Designing a minibinder against a CBS domain-containing protein from Thermofilaceae

Target sequence: MNVKSLTSREPIVVEIGTPLRVAAQIMVKEKIGFLPIVSPSDHRRVLGVISERDFVRAFAQHRGLDDLNVEDVGTMEGLVKIREDEEVSKAAQLMLEHNVRHLIVVDKNDKLVGVVSLRDIVKIEEILEHRSKS

Starting binder sequence: MSEEEEVVERLENIDPEDFKIILELLEQLAEELPLSEEDREFIIKLKKADLVDVRSKKFLKRIYRFVKKILKEEADEIWNFVKERRQ

The two are predicted to dock like this:
Amino acid sequence: MNVKSLTSREPIVVEIGTPLRVAAQIMVKEKIGFLPIVSPSDHRRVLGVISERDFVRAFAQHRGLDDLNVEDVGTMEGLVKIREDEEVSKAAQLMLEHNVRHLIVVDKNDKLVGVVSLRDIVKIEEILEHRSKS
Amino acid sequence: MSEEEEVVERLENIDPEDFKIILELLEQLAEELPLSEEDREFIIKLKKADLVDVRSKKFLKRIYRFVKKILKEEADEIWNFVKERRQ
């Protein structure tokens, strides 16, 4: 099974320069823990990522939501990406190697296609396991 | 002054609506982790807490310690998941 089959078709994103509070509100409202940070001129060009862990870490470091943008808190370098045509097992391996729970999914032109999470992988593995044991 | 005391002091002054948002994100993150019974009971308390009650220094210290614990455990969870699938 490839990553494309697990990928959400239209990931929720935020533009660089988005206030940190706005990103936090999106995560709560949509019940998601991970947002690609994208270029305002091309929402398929990923510049960084921000996760629930980034907010929790900022909280532990007594950083509030005032006067900060997503790029001040998120990861803007060393992004972990996977091609949509890769196997799901490769996605799991990358998550382990880089200690991340989400990956940016890209096409052959390095453009954002979606996001895949460890939770997505666990769900599909459980479904496949039930079908093979039936 | 310890790092914990500095953080607690700043948390006492954070905008209550921002604090609420951060707590909801903490809860979302914690739901994906293998929590002890004590930590699970704390999350339940946190969900029920009035914003006025969460401003006490005792409560803020408990939240800070919980956050530090959660941040340490994420790598172990991912590793355990991969090990379980390979066995």

All structures and effects on binding described here were predicted computationally, not measured in the laboratory.

1. The first candidate replaced Q with N at position 28, W with M at position 79 and F with D at position 81. The predicted result was a setback. In the binder's second helix, N28 still hydrogen-bonded to target E52 but, being shorter, lost K31 and the I32 backbone. In the fifth helix, M79 stayed against target L96, while D81 gave up a hydrophobic contact with V122. Either loss could have mattered, and the starting design remained the incumbent.

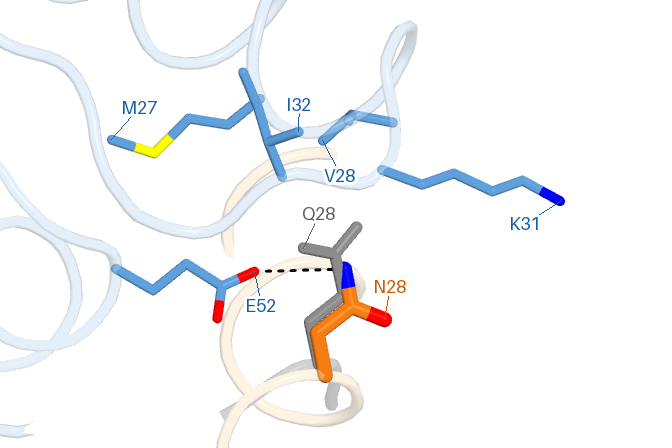
Q to N at position 28 near target K31, I32 and E52, with the old side chain gray, the new one orange and target residues blue. Here and below, any dashes link polar atoms that lie close in one sampled model; the text follows the consensus of the predictions, so the two can differ.

2. What L to Y at position 25 and E to D at position 74 produced was far weaker predicted binding, with no reliable placement of the binder. L25 had nestled among target A24, M27, V28 and F55, where a rigid aromatic ring may not fit. The shorter aspartate could also have strained the salt bridge from loop residue E74 to target R53.

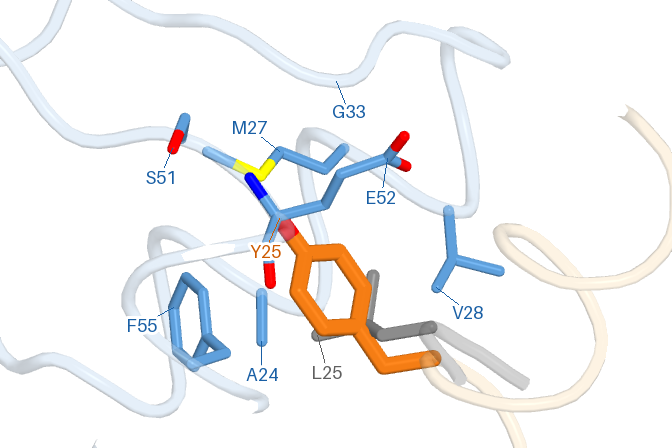
L to Y at position 25 among target A24, M27, V28 and F55.

3. The binder was altered by E to Q at position 24, L to P at position 26 and K to R at position 68. Its modelled grip loosened drastically, leaving no trustworthy complex. E24 had rested on target V28 and L26 on V56, while K68 had no consistent partner. I would suspect the proline, which lacks a backbone amide hydrogen and could disrupt the second helix.

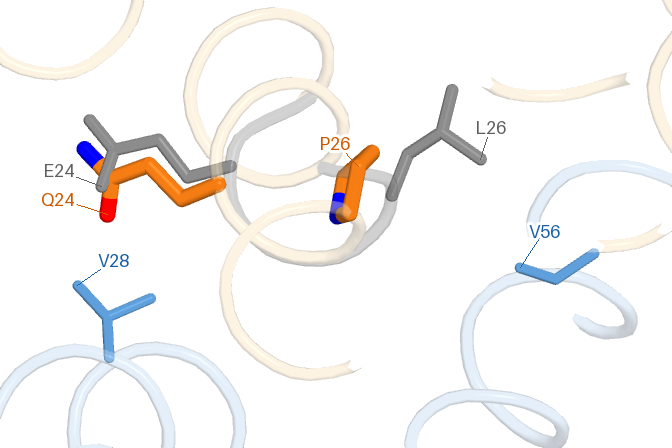
E to Q at position 24 and L to P at position 26 near target V28 and V56.

4. With E to M at position 3, E to W at position 74 and A to L at position 75, predicted affinity fell. W74 lay against target R53 and R101 but could not form the old salt bridge, L75 leaned on N99, and M3 stayed off the interface. Binder I63 and V67 also left target F59, so the added bulk may have shifted the binder's seating.

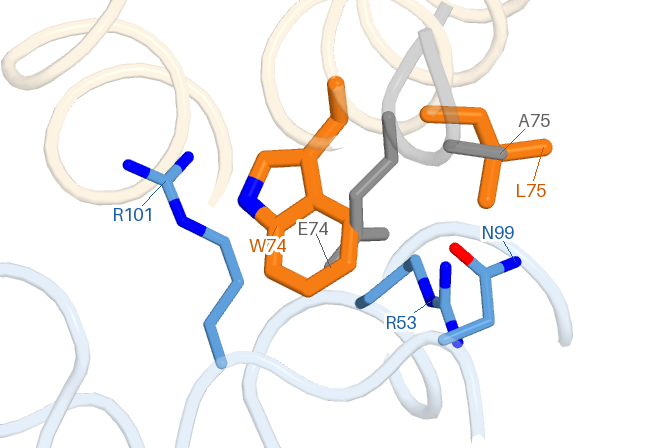
E to W at position 74 and A to L at position 75 near target R53, N99 and R101.

5. Following F to V at position 19 and I to T at position 78, computed binding was essentially unaltered. V19 still reached target F59. I78 had lain against target L96, R101 and L118, whereas the smaller, more polar threonine only grazed that area. Neither large side chain seemed essential, but the incumbent stayed.

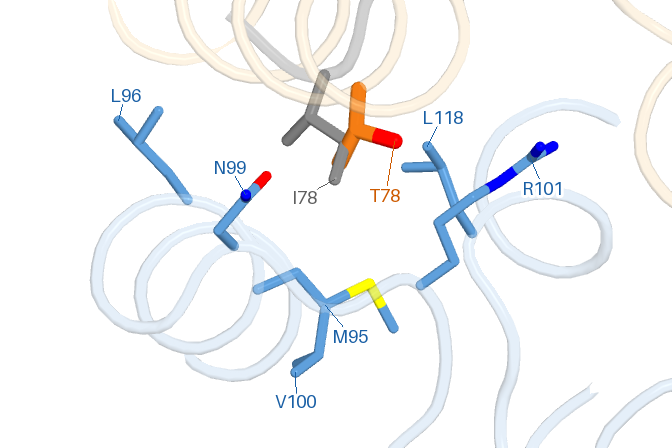
I to T at position 78 near target L96, N99, R101 and L118.

6. The candidate with I to L at position 22 and V to L at position 82 was predicted to bind more avidly than the incumbent. L22 kept the contact with target F59, although binder F19, I63 and V67 lost theirs. In the fifth helix, V82 had only brushed target L96, and the longer leucine settled against both L96 and L118. That fuller hydrophobic packing was a plausible source of the gain, though untested alone. Both replacements were carried forward.

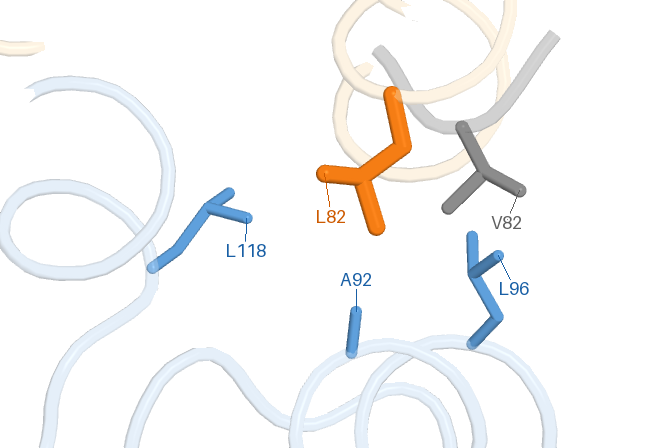
V to L at position 82 near target A92, L96 and L118.

7. Next came L to E at position 25 and A to K at position 75, a setback in predicted binding. E25 still touched target V28 and F55, but brought a negative charge into a largely nonpolar site, close to target E52. Repulsion and the cost of shedding water probably outweighed the new packing and backbone hydrogen bond between K75 and target N99.

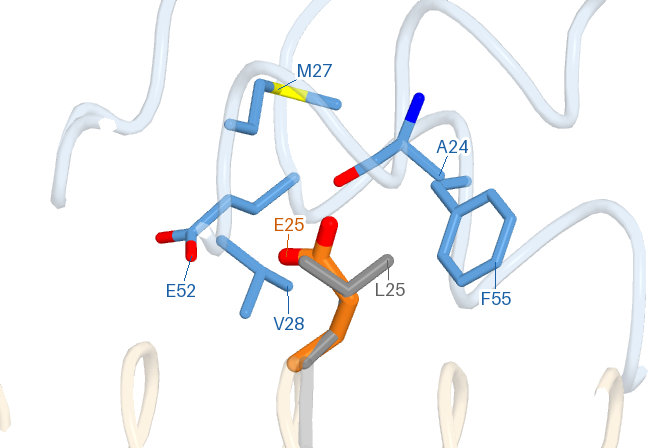
L to E at position 25 near target V28, E52 and F55.

8. Together, V to P at position 7, L to Y at position 25 and L to E at position 82 produced much weaker predicted binding and no credible arrangement. Each carried a risk: proline in the first helix, where V7 met target A60; tyrosine again beside V28 and F55; and a charge where L82 had covered L96 and L118. Both Y25 candidates had now fared badly, though always with other replacements present.

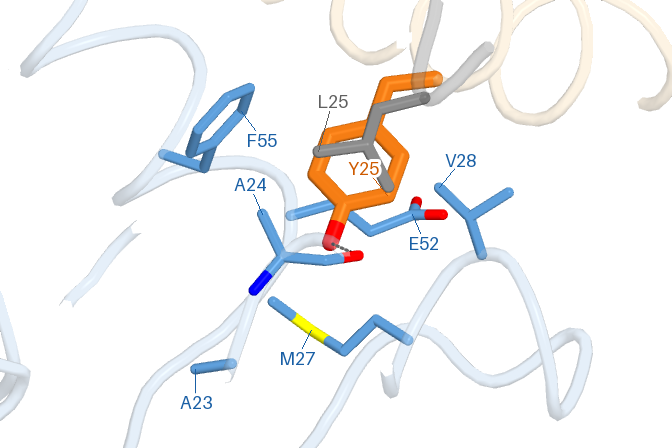
L to Y at position 25 near target M27, V28, E52 and F55.

9. Replacing I with T at position 21 and I with F at position 78 loosened the modelled grip. T21 held target A24 but lost Q25. F78 kept target L118 and traded N99 and R101 for R119 and V122, while binder W79 and L82 found additional partners. Since threonine had been tolerated at position 78, the ring may have nudged the fifth helix into a poorer position, though T21 could equally have been responsible.

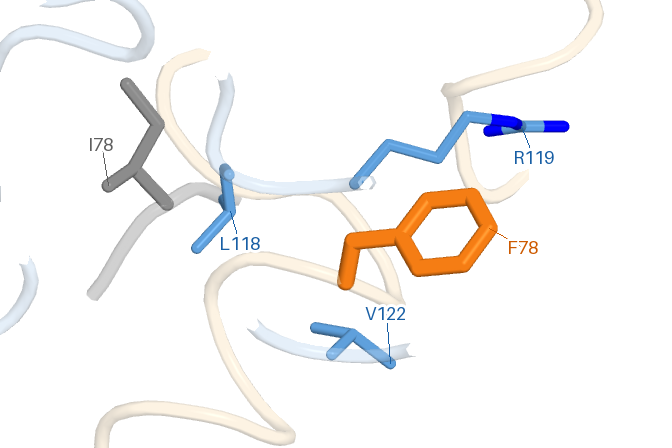
I to F at position 78 near target L118, R119 and V122, with the old binder overlaid on the new pose.

10. With L to W at position 26 and Q to V at position 28, predicted affinity fell steeply, and no dependable complex emerged. Valine could not reproduce the hydrogen bonds from Q28 to target E52 and the backbone of M27 and I32. Tryptophan may also have been too large for the space L26 had occupied beside target V56.

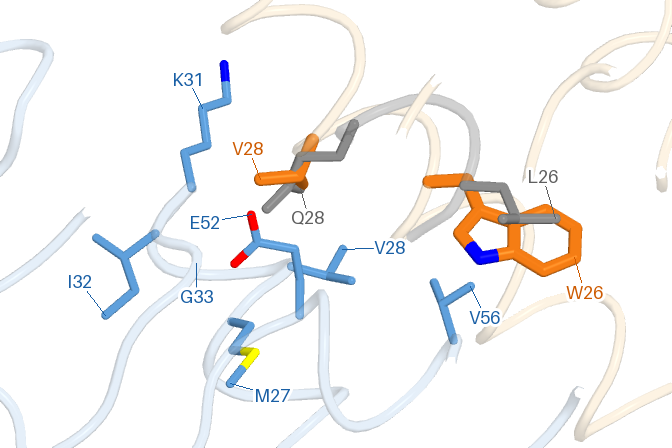
Q to V at position 28 and L to W at position 26 near target M27, I32, E52 and V56.

11. Following I to L at position 14 and Q to N at position 28, computed binding was reduced. L14, in a binder loop, touched target F59 just as isoleucine had. N28 lost the glutamine's hydrogen bonds and merely skimmed target M27, V28, K31 and E52. As in the first candidate, asparagine appeared too short for this site.

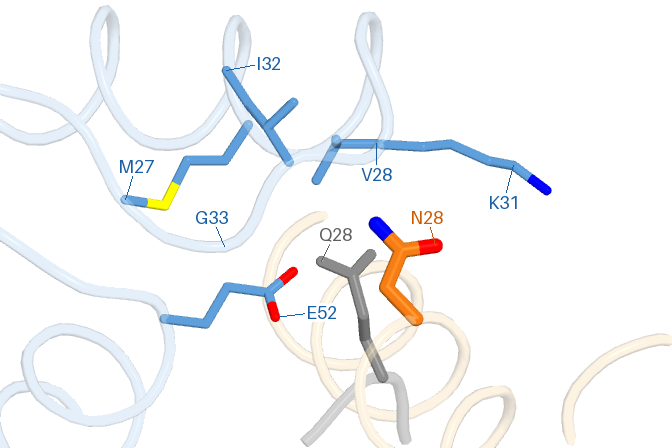
Q to N at position 28 near target M27, K31, I32 and E52.

12. The candidate carrying L to A at position 26 and E to M at position 32 was expected to bind far less avidly than the incumbent. A26 scarcely reached target V56. M32 lay against target R119 and V122 but forfeited the salt bridge to R119. Every candidate that replaced L26 had suffered badly, hinting that leucine supported the interface or the binder's own fold, although none changed it alone.

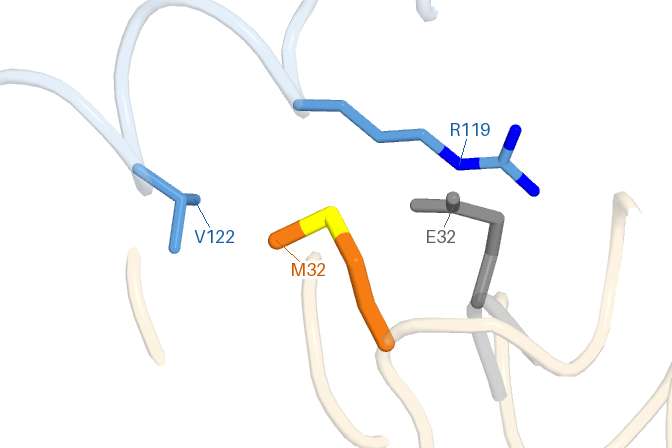
E to M at position 32 near target R119 and V122.

13. For L to M at position 25, F to D at position 59 and E to S at position 74, the prediction was an improvement. M25 kept target V28, E52 and F55 and added A24 and M27. A flexible, uncharged chain seemed to suit this site better than tyrosine or glutamate. Binder position 59 had no stable target contact before or after, and S74 exchanged target R53 for glancing contacts with N99 and R101. Binder E31 also gained a salt bridge to target R119. The credit could not be divided, and all three replacements entered the incumbent.

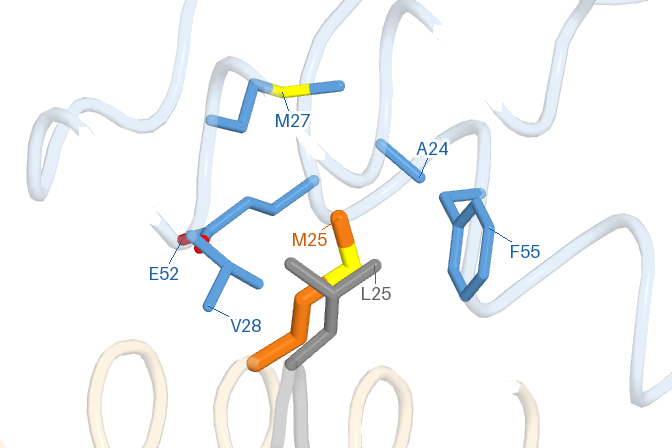
L to M at position 25 among target A24, M27, V28, E52 and F55.

14. What L to I at position 11 and L to W at position 22 yielded was weaker modelled binding. I11 lost a marginal contact with target F59. W22 kept F59 and added both packing and a hydrogen bond to the backbone of target V56, but the salt bridge from binder E31 to target R119 disappeared. The large ring may have won local contacts by displacing the second helix.

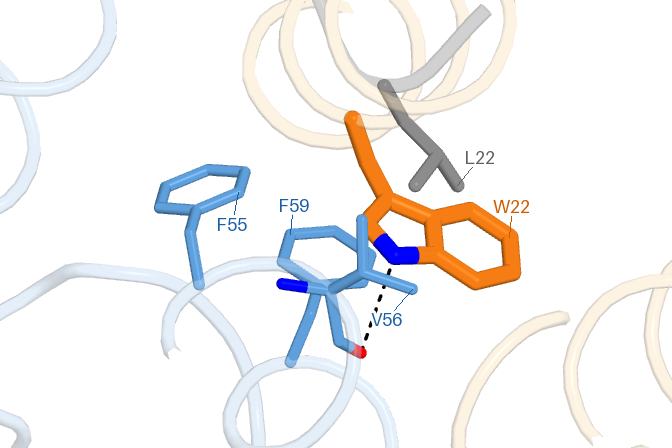
L to W at position 22 near target F55, V56 and F59.

15. The binder was altered by E to V at position 3 and E to T at position 31, and its predicted grip stayed about as it was. E3 had only brushed target H62, so valine had little to lose. T31 hydrogen-bonded to target R119 in place of the salt bridge, suggesting that a neutral polar partner sufficed there. Neither replacement was kept.

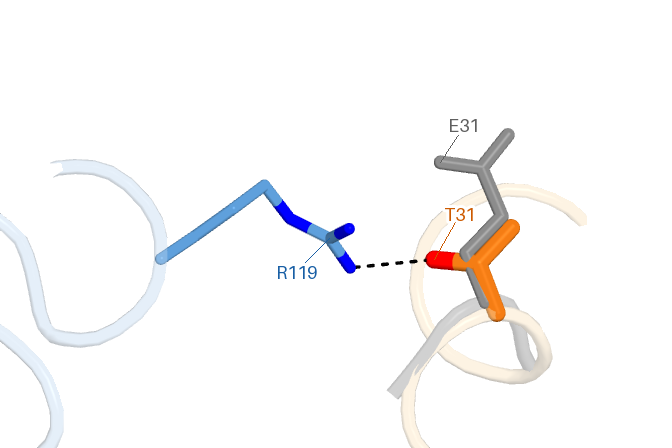
E to T at position 31 beside target R119.

16. With R to W at position 10 and I to Q at position 70, computed affinity dropped. W10 spread across target F59, H62, R63 and G64 but lost the arginine's hydrogen bonds to H62. Q70 lost the backbone hydrogen bond from I70 to target R53. Broader packing apparently did not make up for these polar contacts.

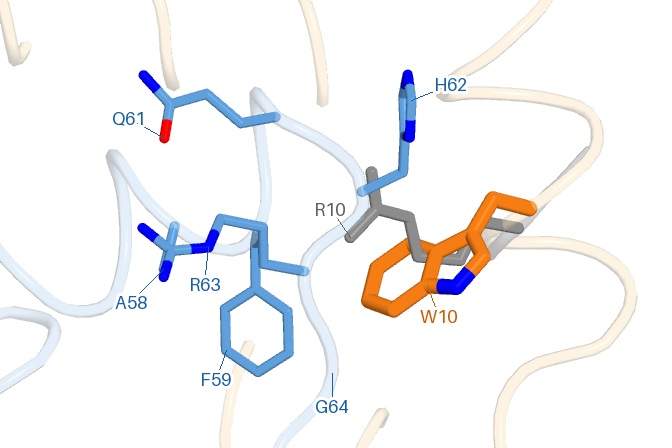
R to W at position 10 near target F59, H62, R63 and G64.

17. Following Q to H at position 28 and V to M at position 67, predicted binding was enhanced. H28 preserved the hydrogen bond to target E52 and added packing against I32, apparently combining polarity with the reach that asparagine lacked. In the fourth helix, V67 had touched only target V56, while the longer methionine also covered F59 and A60. Either or both could have helped, and this candidate became the incumbent.

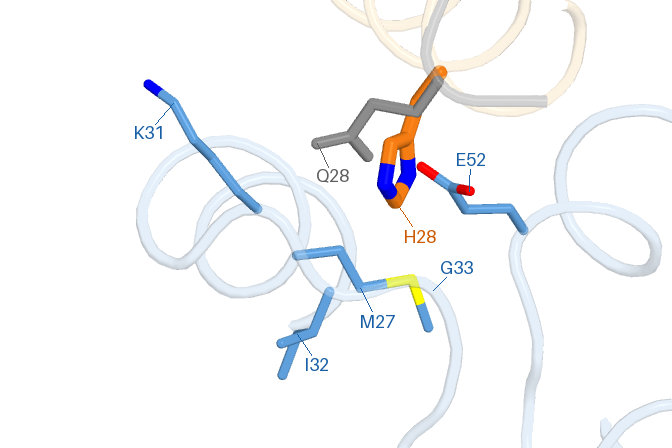
Q to H at position 28 near target K31, I32 and E52.

That last candidate was the best overall, with a confidently modelled interface and far stronger predicted binding than the start. It carried L22, M25, H28, D59, M67, S74 and L82.

Final binder sequence: MSEEEEVVERLENIDPEDFKILLEMLEHLAEELPLSEEDREFIIKLKKADLVDVRSKKDLKRIYRFMKKILKESADEIWNFLKERRQ

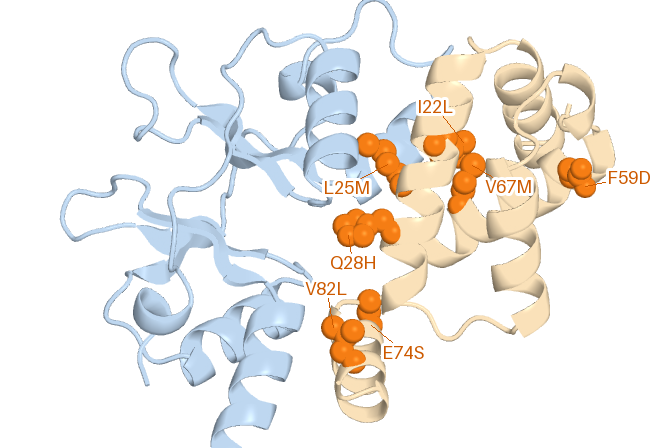
The final complex, with the target pale blue, the binder pale orange and side chains that differ from the start as orange spheres.

For this target, the predictions favored aliphatic side chains with reach on the nonpolar surfaces: methionine at binder position 25 against target A24, M27 and F55, leucine at 22 against F59, and methionine at 67 across V56, F59 and A60. In the fifth helix, they favored leucine at 82, which ended beside target R119 and V122, next to the retained W79 on L96 and L118. Around that packing, they favored histidine or glutamine at 28 to hydrogen-bond with target E52, glutamate at 32 and a polar partner at 31 for R119, and arginine at 10 by the H62 loop. L26 appeared worth keeping, even without a final target contact.

The predictions went against candidates with prolines in helices, aromatic rings introduced at 10, 22, 25, 26, 74 or 78, acids at 25 or 82, or short side chains at 28. Because replacements always came in groups, these preferences remained inferences about individual positions.